# A nanobody against a helical face of a DUF2281 protein

The starting design was a 114-residue nanobody (VHH) that sat against a helical surface of its target, a DUF2281 domain-containing protein from Gammaproteobacteria. Nothing was measured experimentally: all structures and effects on binding were computational predictions.

Target sequence: MGVKSVSLQDKKSIIIDFLKKCNLYSDQKLLDYERRMNHASEHEGGELLQKKHDWTSYRDFNRYTIEELSGDELDDWL

Starting design: QVQLVESGGGLVQAEGSLRLSCLVSGDTSNVRKMGWYRQAPGKQREFVARIGFFGIPKYADSVRGRFTISKDNSKKTLYLQMGSLQPEDTAVYYCRLESDGEYWGQGTQVTVSS

A model of the two together, with the target as the first chain:
């Protein structure tokens, strides 16, 4: 019995599931920064806005990666 | 809010080359995929090439090895370099952009004579 390889579809599913879990965390962070911004002083608001922007960028990158994995765009990378 | 303008079409001899350009104007912050489609007289519009978010190109079998898609984000321009052109490549070529919606240009005519 030889060593079985991981199929292309299985590779995609594993990576997609991982990225979705990362974005569950990203969503929680964005909700937290939104709540903290509602109570922030003007001095704190700039830093919190930058943090919210950074987490939004990370979430969006993961979403775009999931979209490309769900098609065939990244097949040659796997 | 996005407009696409193709240019670079024309008449070219068989085995010749042509470069199409698609200038994108408007809000390009959410562009995910861009591509080229073509429609010959009496035929349905068909896929030619696309380039995704990560910049990896995909091609129809009929053009693979002859056509090259690329983009220049600083100029907001999508390109299609067409080489080894054949009469069968004669068509109106359309630029397509996928972002918050689907956008099409009005097309540019490419005519390949033998």
């Amino acid at each position: 019995m030889g060593v079985k390889s991981v199929s292309l579809q299985d590779k995609k599913s594993i990576i997609i599931d991982f990225l979705k879990k990362c974005n569950l965390y990203s969503d929680q962070k964005l909700l937290d920064y939104e709540r903290r911004m509602n109570h922030a002083s003007e001095h704190e608001g700039g830093e919190l806005l930058q943090k919210k922007h950074d987490w939004t960028s990370y979430r969006d990158f993961n979403r775009y990666t999931i979209e490309e994995l769900s098609g065939d765009e990244l097949d040659d990378w796997l | 809010q996005v407009q696409l303008v193709e240019s670079g079409g024309g008449l070219v001899q068989a085995e010749g080359s042509l470069r199409l350009s698609c200038l994108v104007s408007g809000d390009t912050s959410n562009v995910r995929k861009m591509g080229w489609y073509r429609q010959a007289p009496g035929k349905q519009r068909e896929f030619v090439a696309r380039i995704g978010f990560f910049g990896i190109p995909k091609y129809a079998d009929s053009v693979r090895g002859r056509f090259t898609i690329s983009k220049d984000n600083s100029k907001k321009t999508l390109y299609l370099q067409m080489g080894s052109l054949q009469p069968e490549d004669t068509a109106v070529y359309y630029c397509r952009l996928e972002s918050d919606g689907e956008y099409w240009g009005q097309g540019t005519q490419v005519t390949v004579s033998s």

Residues were numbered sequentially along each chain, without an antibody numbering scheme. In the binder's CDR2 loop, F53, F54 and I56 covered a largely hydrophobic patch formed by target F61, Y64, T65, L74 and W77, with target E68 alongside. Basic residues met the surrounding acids: binder R32 formed a salt bridge with target E67, binder K33 with target E73, and binder R50 with target D72 and E73. Binder K58 hydrogen-bonded to the backbone of target D72, while binder E98, in CDR3, lay near the like-charged target E67.

## The aromatic patch and its rim

The first candidate combined K33->E, F54->Y and I56->R, and it scored below the starting design. Binder K33 had paired with target E73, so an acid there may have introduced repulsion. The candidate could not be placed reliably on the target, however, and no single edit could be blamed.

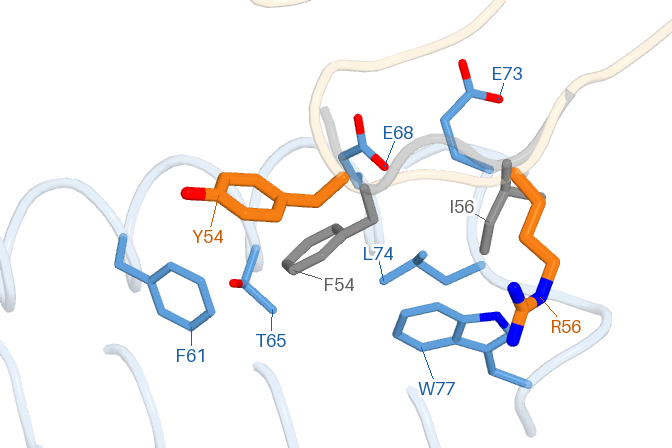
F54->Y and I56->R are overlaid on the earlier pose near target F61, E68 and W77, with old side chains gray, new ones orange and target residues blue. Only one of the repeated predictions is pictured each time, with dashes for its possible hydrogen bonds; the text counts only contacts that most of the models share.

K33->R, G52->H and F54->E together were expected to reduce affinity. Binder F54 had nestled among target F61, T65, E68, L74 and W77. The new arrangement was uncertain, but glutamate seemed a poor match for a mostly nonpolar site that already held an acid.

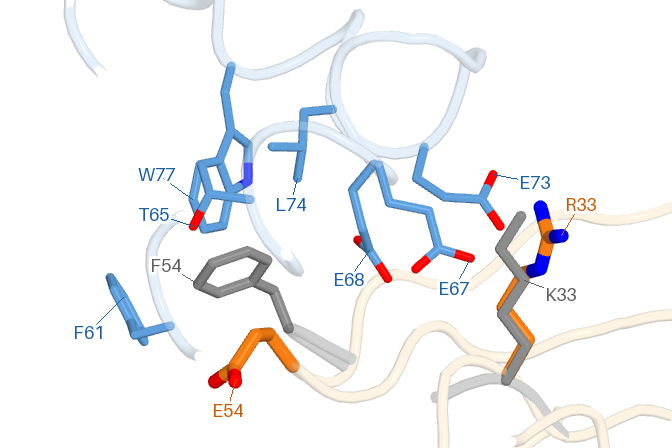
F54->E and K33->R are laid onto the earlier pose beside target F61, E68, E73 and W77.

With N30->G, F53->Y and F54->Q, the nanobody was predicted to be a weaker binder. Binder N30 had only grazed target Y64, whereas both phenylalanines had rested against target F61. Making that pair more polar was a plausible cost, although no dependable structure confirmed it.

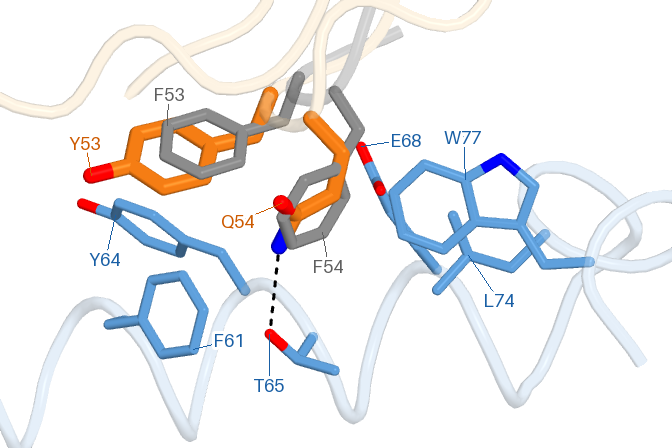
F54->Q and F53->Y appear with target F61, Y64, E68 and W77.

A candidate carrying R32->Q, G52->D and F53->M also scored below the start, and its position was unresolved. The edits removed the charge that had paired with target E67, added an acid near target E68 and took a ring away from target F61 and Y64. Any of these could have mattered.

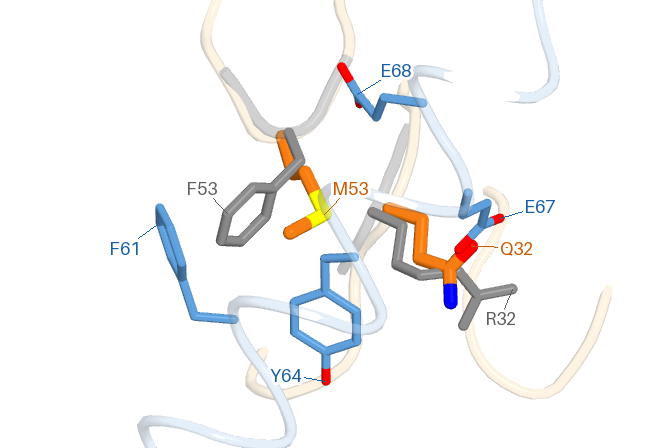
R32->Q and F53->M are superimposed on the earlier pose near target F61, Y64, E67 and E68.

The single edit R50->A was expected to reduce affinity. Alanine could neither keep the arginine's salt bridges to target D72 and E73 nor offer much in their place, which may explain why no clear binding mode emerged. The starting design remained the current lead.

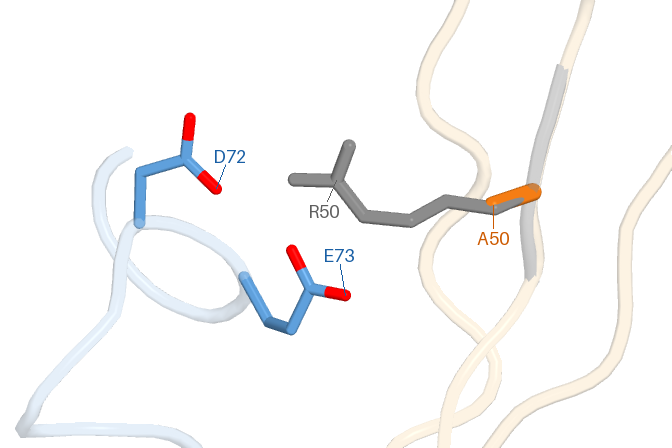
R50->A is set on the earlier pose beside target D72 and E73.

The next candidate joined F54->Y, I56->R and P57->L, and it was expected to be a far stronger binder. The nanobody shifted on the target. Where binder I56 had touched only target W77, R56 lay against target F61, L74 and W77, hydrogen-bonded to T65 and formed a salt bridge with E68. Arginine appeared to suit this mixed site, offering a hydrocarbon stem to its nonpolar walls and a charged tip to its polar groups.

Binder Y54 now rested on target F61 and Y64, leaving much of the old phenylalanine's site to R56. Binder L57 gained a backbone hydrogen bond to target W77 where proline had made no lasting contact, perhaps because replacing proline freed the backbone and supplied an amide hydrogen. Binder R32 and F53 gained backbone hydrogen bonds with target Y64, while those from binder F53 to target E68 and binder K58 to target D72 disappeared.

The first candidate had shared two of these edits, so the difference lay in adding P57->L, keeping binder K33, or both. All three edits were carried forward in the current lead.

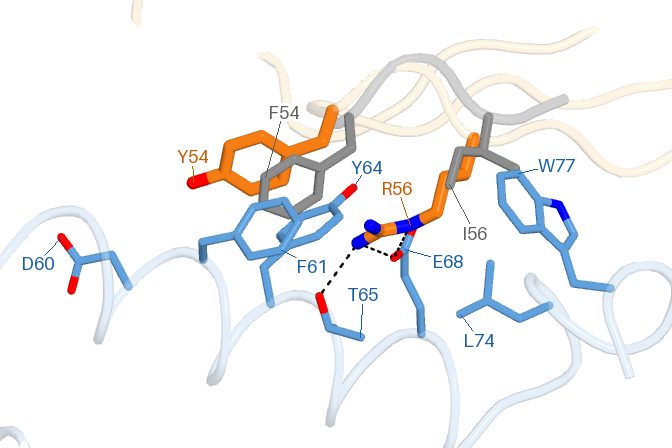
I56->R and F54->Y are shown near target F61, Y64, T65, E68 and W77, with the old binder laid onto the new pose.

## The CDR2 loop

F53->L, Y54->G and R56->W gave a candidate that scored far below the current lead and had no well-defined placement. Two rings that had met target Y64 were gone. Tryptophan, though suited to nonpolar surfaces, could not reproduce the arginine's salt bridge with target E68.

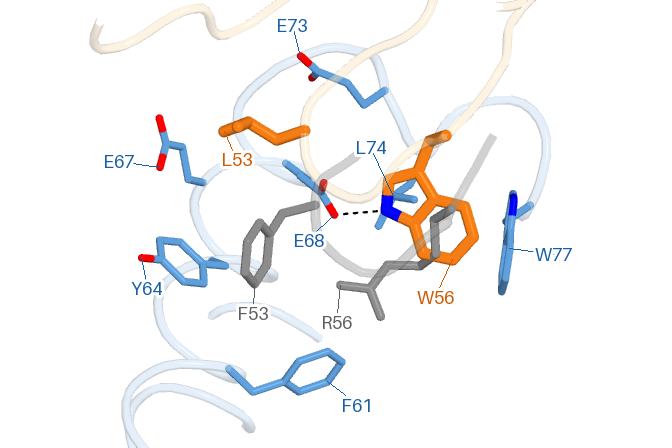
R56->W and F53->L are drawn with target F61, Y64, E68 and W77.

Combining G52->P, Y54->H and Y59->L was expected to reduce affinity greatly. In the current lead, binder G52 lightly touched target Y64 and E68, binder Y54 covered target F61 and Y64, and binder Y59 made a backbone hydrogen bond to target D76. Proline may have distorted the loop, but the model was too uncertain to show how.

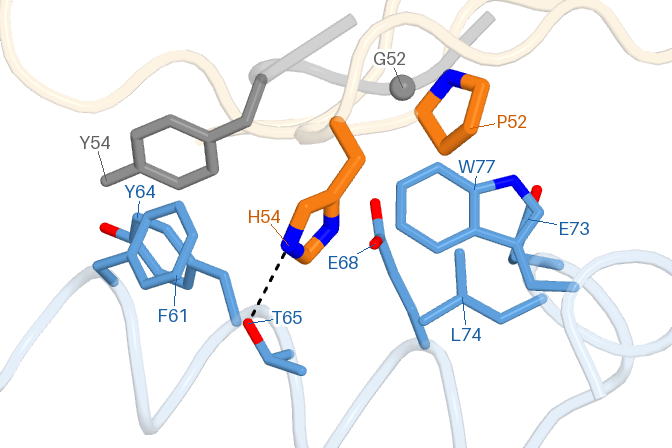
Y54->H and G52->P appear beside target F61, Y64, T65 and E68.

The candidate with R32->H, R56->M and K58->H was predicted to be a much weaker binder. Three positive side chains, which had faced target E67, E68, D72 and E73, became largely neutral. Its contacts could not be established, but a poorer charge match to this acidic surface was a reasonable inference.

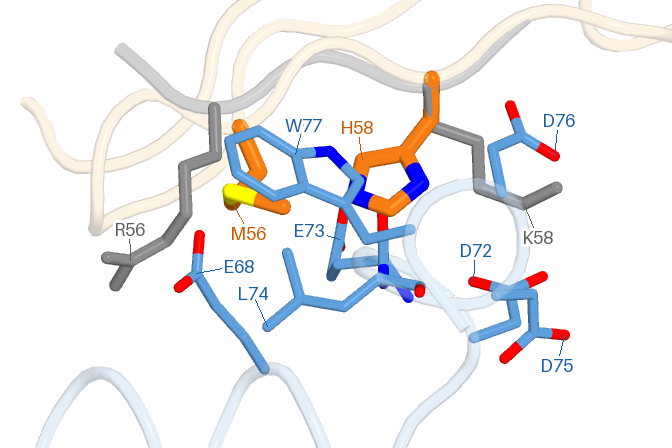
R56->M and K58->H are overlaid on the earlier pose near target E68, D72, E73 and W77.

Tried alone, G52->P scored far below the current lead, so this edit was sufficient for a large predicted loss. Glycine's faint contacts with target Y64 and E68 did not explain the result, and the candidate found no settled position. The loop probably needed either the space or the backbone angles that glycine allowed.

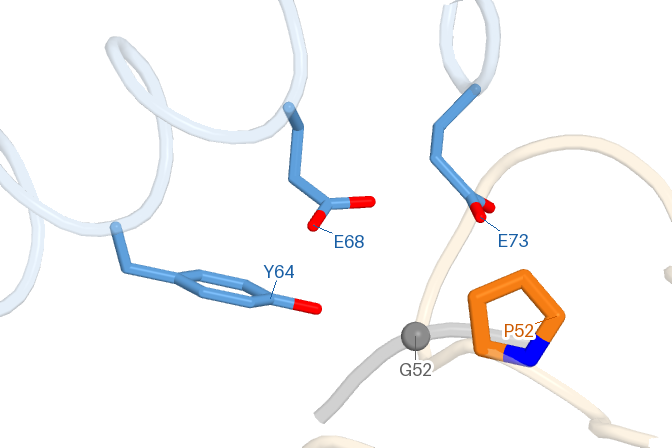
G52->P is shown with target Y64, E68 and E73.

## Target Y64 and the neighbouring acids

The edit R50->Y was expected to enhance affinity. Tyrosine gave up the salt bridges to target D72 and E73, but stayed against E73 and formed hydrogen bonds with target Y64 and E68. Binder K58 took over the pairing with target D72 and regained its hydrogen bond to that residue's backbone. Read beside the earlier alanine, this suggested that the position needed reach and polar contacts more than charge itself. The candidate became the current lead.

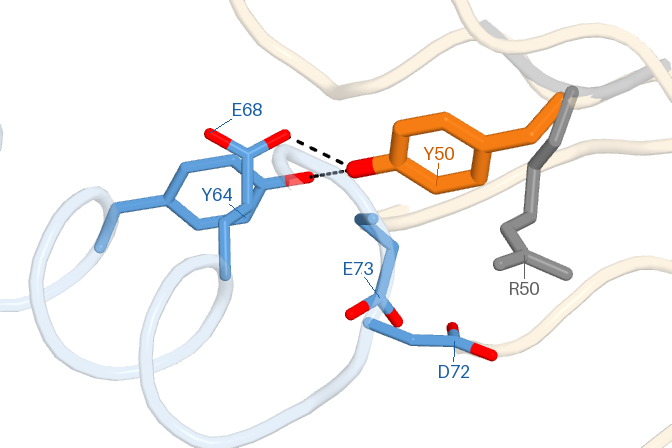
R50->Y is drawn among target Y64, E68, D72 and E73.

G52->T, F53->M and R56->F produced what was expected to be a far weaker binder, with no trustworthy geometry. Phenylalanine could in principle cover target F61, L74 and W77, but it lacked the arginine's means of bonding to target T65 and E68. The branched threonine may also have crowded the loop.

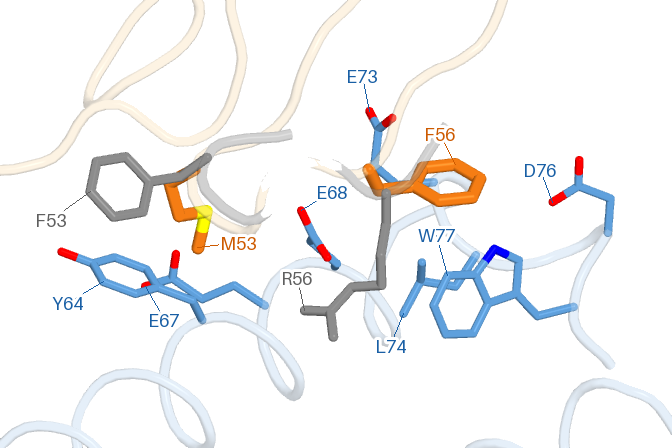
R56->F and F53->M appear with target Y64, E68, L74 and W77.

A candidate bearing K33->E, F53->K and E98->K scored above the current lead and replaced it, carrying all three edits forward. Binder K33 had by then formed salt bridges with target E67 and E73; E33 instead hydrogen-bonded to target Y64. Binder K53 preserved the phenylalanine's packing and backbone hydrogen bond with target Y64, so a ring seemed unnecessary there. Binder R32 lost its own backbone bond to that tyrosine.

Binder K98 made no persistent contact, but the edit removed an acid from the vicinity of target E67. Relief of that repulsion may have helped, although the three contributions were not separated.

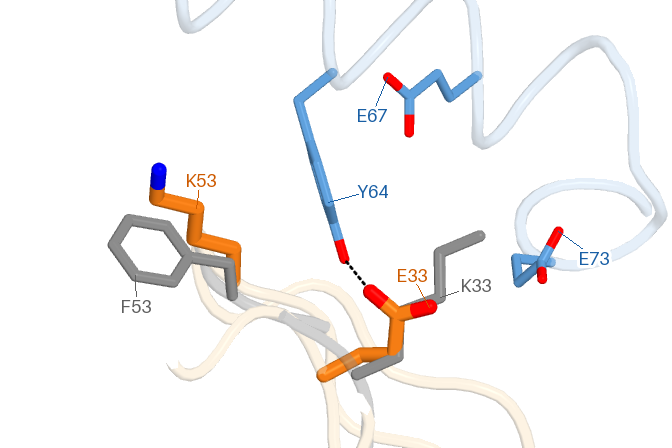
K33->E and F53->K are shown beside target Y64, E67 and E73.

## CDR1 and CDR2 across the helical face

R32->E, Y54->D and L57->I were together expected to reduce affinity sharply. One new acid replaced the partner of target E67, and another replaced the ring lying on target F61 and Y64. Repulsion and lost packing were likely causes, though the complex could not be modelled with confidence.

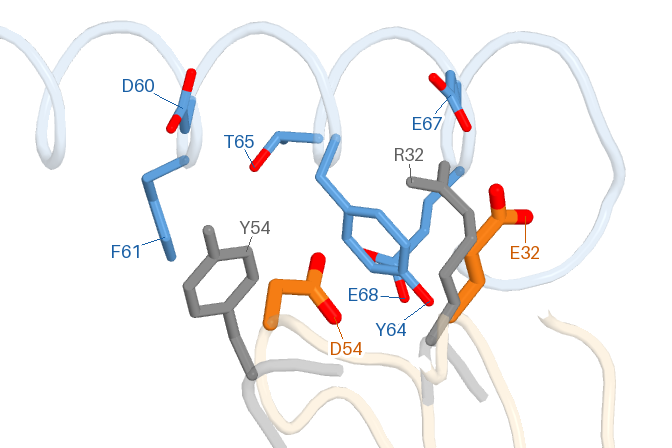
Y54->D and R32->E are laid onto the earlier pose near target F61, Y64 and E67.

The combination of R32->W, G52->N and R56->N scored far below the current lead. Both arginine salt bridges, to target E67 and E68, were forfeited, and no convincing placement remained. Asparagine was probably also too short to span the site that binder R56 had filled.

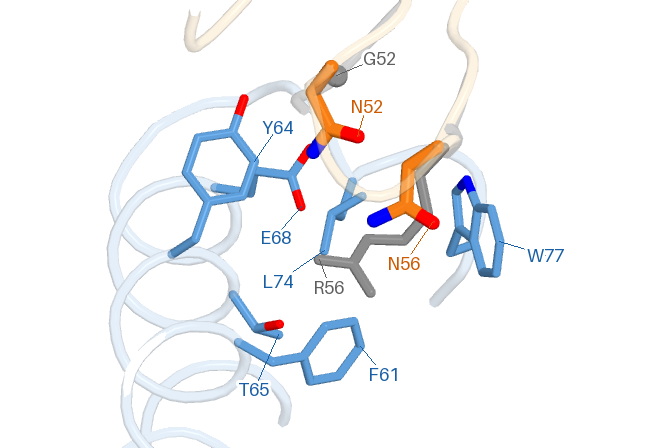
R56->N and G52->N are superimposed on the earlier pose beside target F61, T65, E68 and W77.

With Y50->W alone, the nanobody was expected to be a weaker binder. Tryptophan leaned against target E68 and E73 but lost the tyrosine's hydrogen bonds to target Y64 and E68. Binder E33 also lost its bond to target Y64 and sat near the negative charge of target E73. The tyrosine hydroxyl thus appeared to support a polar network that a larger ring could not maintain.

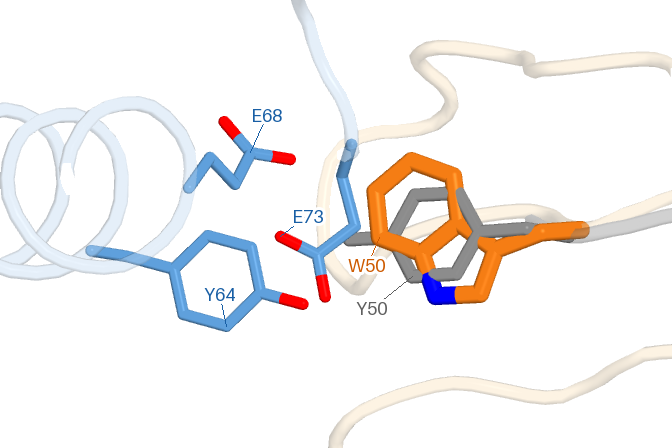
Y50->W is drawn with target Y64, E68 and E73.

For Y50->G, Y54->F and R56->H, the prediction was a much weaker binder. The edits removed both the tyrosine and the arginine that had bonded to target E68. That seemed more consequential than losing the hydroxyl of binder Y54, but the edits were not tested separately and the new contacts were indeterminate.

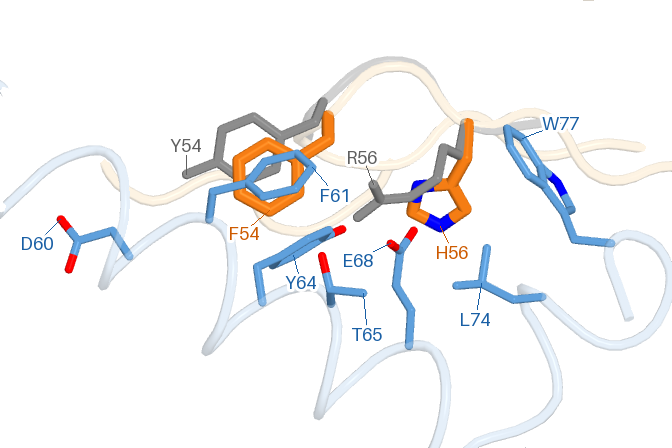
R56->H and Y54->F are set on the earlier pose near target F61, Y64, E68 and W77.

R32->Y by itself was expected to reduce affinity greatly. The arginine had lain along target Y64 while pairing with target E67; the tyrosine did neither and only brushed target S70. This isolated edit suggested that the long, positive side chain helped hold the nanobody in place.

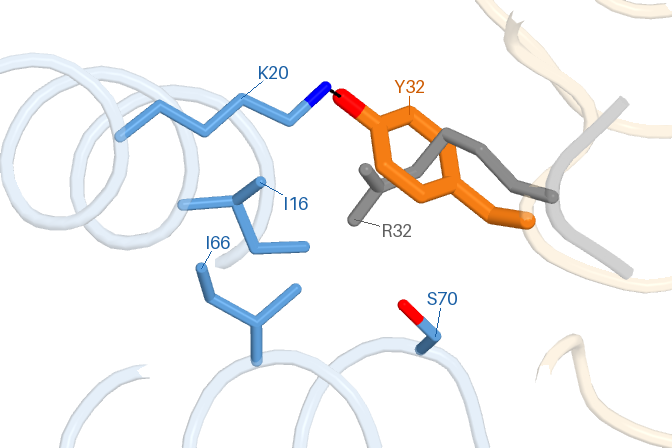
R32->Y appears with target I16, K20, I66 and S70, with the old binder laid onto the new pose.

A candidate with Y54->W, R56->N and Y59->D scored far below the current lead, and its orientation was uncertain. It enlarged the ring beside target F61 and Y64, removed the arginine that reached target E68, and put an acid where binder Y59 had skimmed target D76. Each was a possible contributor.

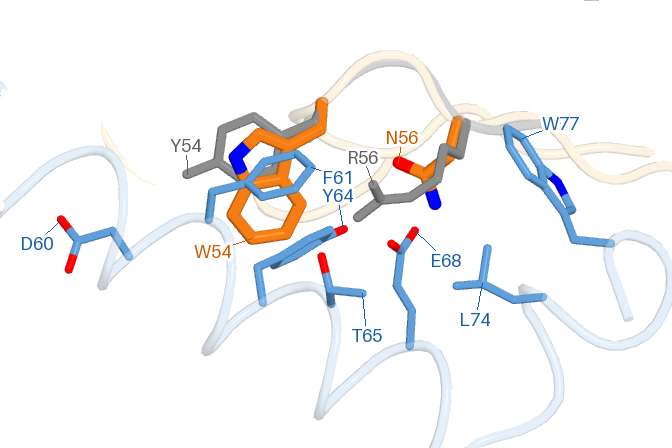
R56->N and Y54->W are overlaid on the earlier pose beside target F61, Y64, E68 and W77.

## The interface as a whole

The best design overall carried K33->E, R50->Y, F53->K, F54->Y, I56->R, P57->L and E98->K. It was expected to be a far stronger binder than the start. Its interface was confidently predicted and included a salt bridge from the binder's framework residue R64 to target D76.

Final design: QVQLVESGGGLVQAEGSLRLSCLVSGDTSNVREMGWYRQAPGKQREFVAYIGKYGRLKYADSVRGRFTISKDNSKKTLYLQMGSLQPEDTAVYYCRLKSDGEYWGQGTQVTVSS

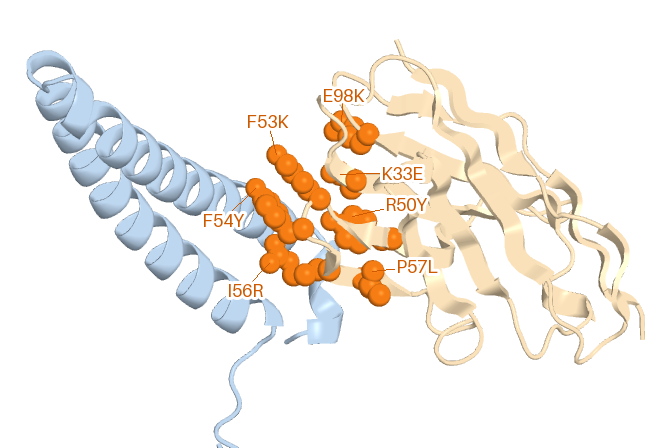
The whole final complex is shown with the target pale blue, the binder pale orange and the side chains that differ from the start as orange spheres.

For this target, the predictions favored side chains that combined packing with polar bonding. Arginine at binder position 56 covered target F61, L74 and W77 while bonding to T65 and E68. Every candidate that replaced it scored far lower, although always with other edits present. Single edits supported arginine at binder position 32, facing target Y64 and E67, and tyrosine at binder position 50, bonding to target Y64 and E68.

Around this core, the favored design placed a tyrosine ring at binder position 54 against target F61 and Y64, a leucine at 57 with a backbone bond to target W77, and a lysine at 58 beside target D72. Binder position 53 accommodated lysine as well as phenylalanine, while glutamate at 33 was favored only in company with lysines at 53 and 98.

The predictions argued against proline at binder position 52, alanine or tryptophan at 50, and tyrosine at 32. Less directly, they disfavored the other replacements tried for binder G52, small or acidic residues at 54, and removal of the positive charges at 32, 56 and 58 that faced the target's acids.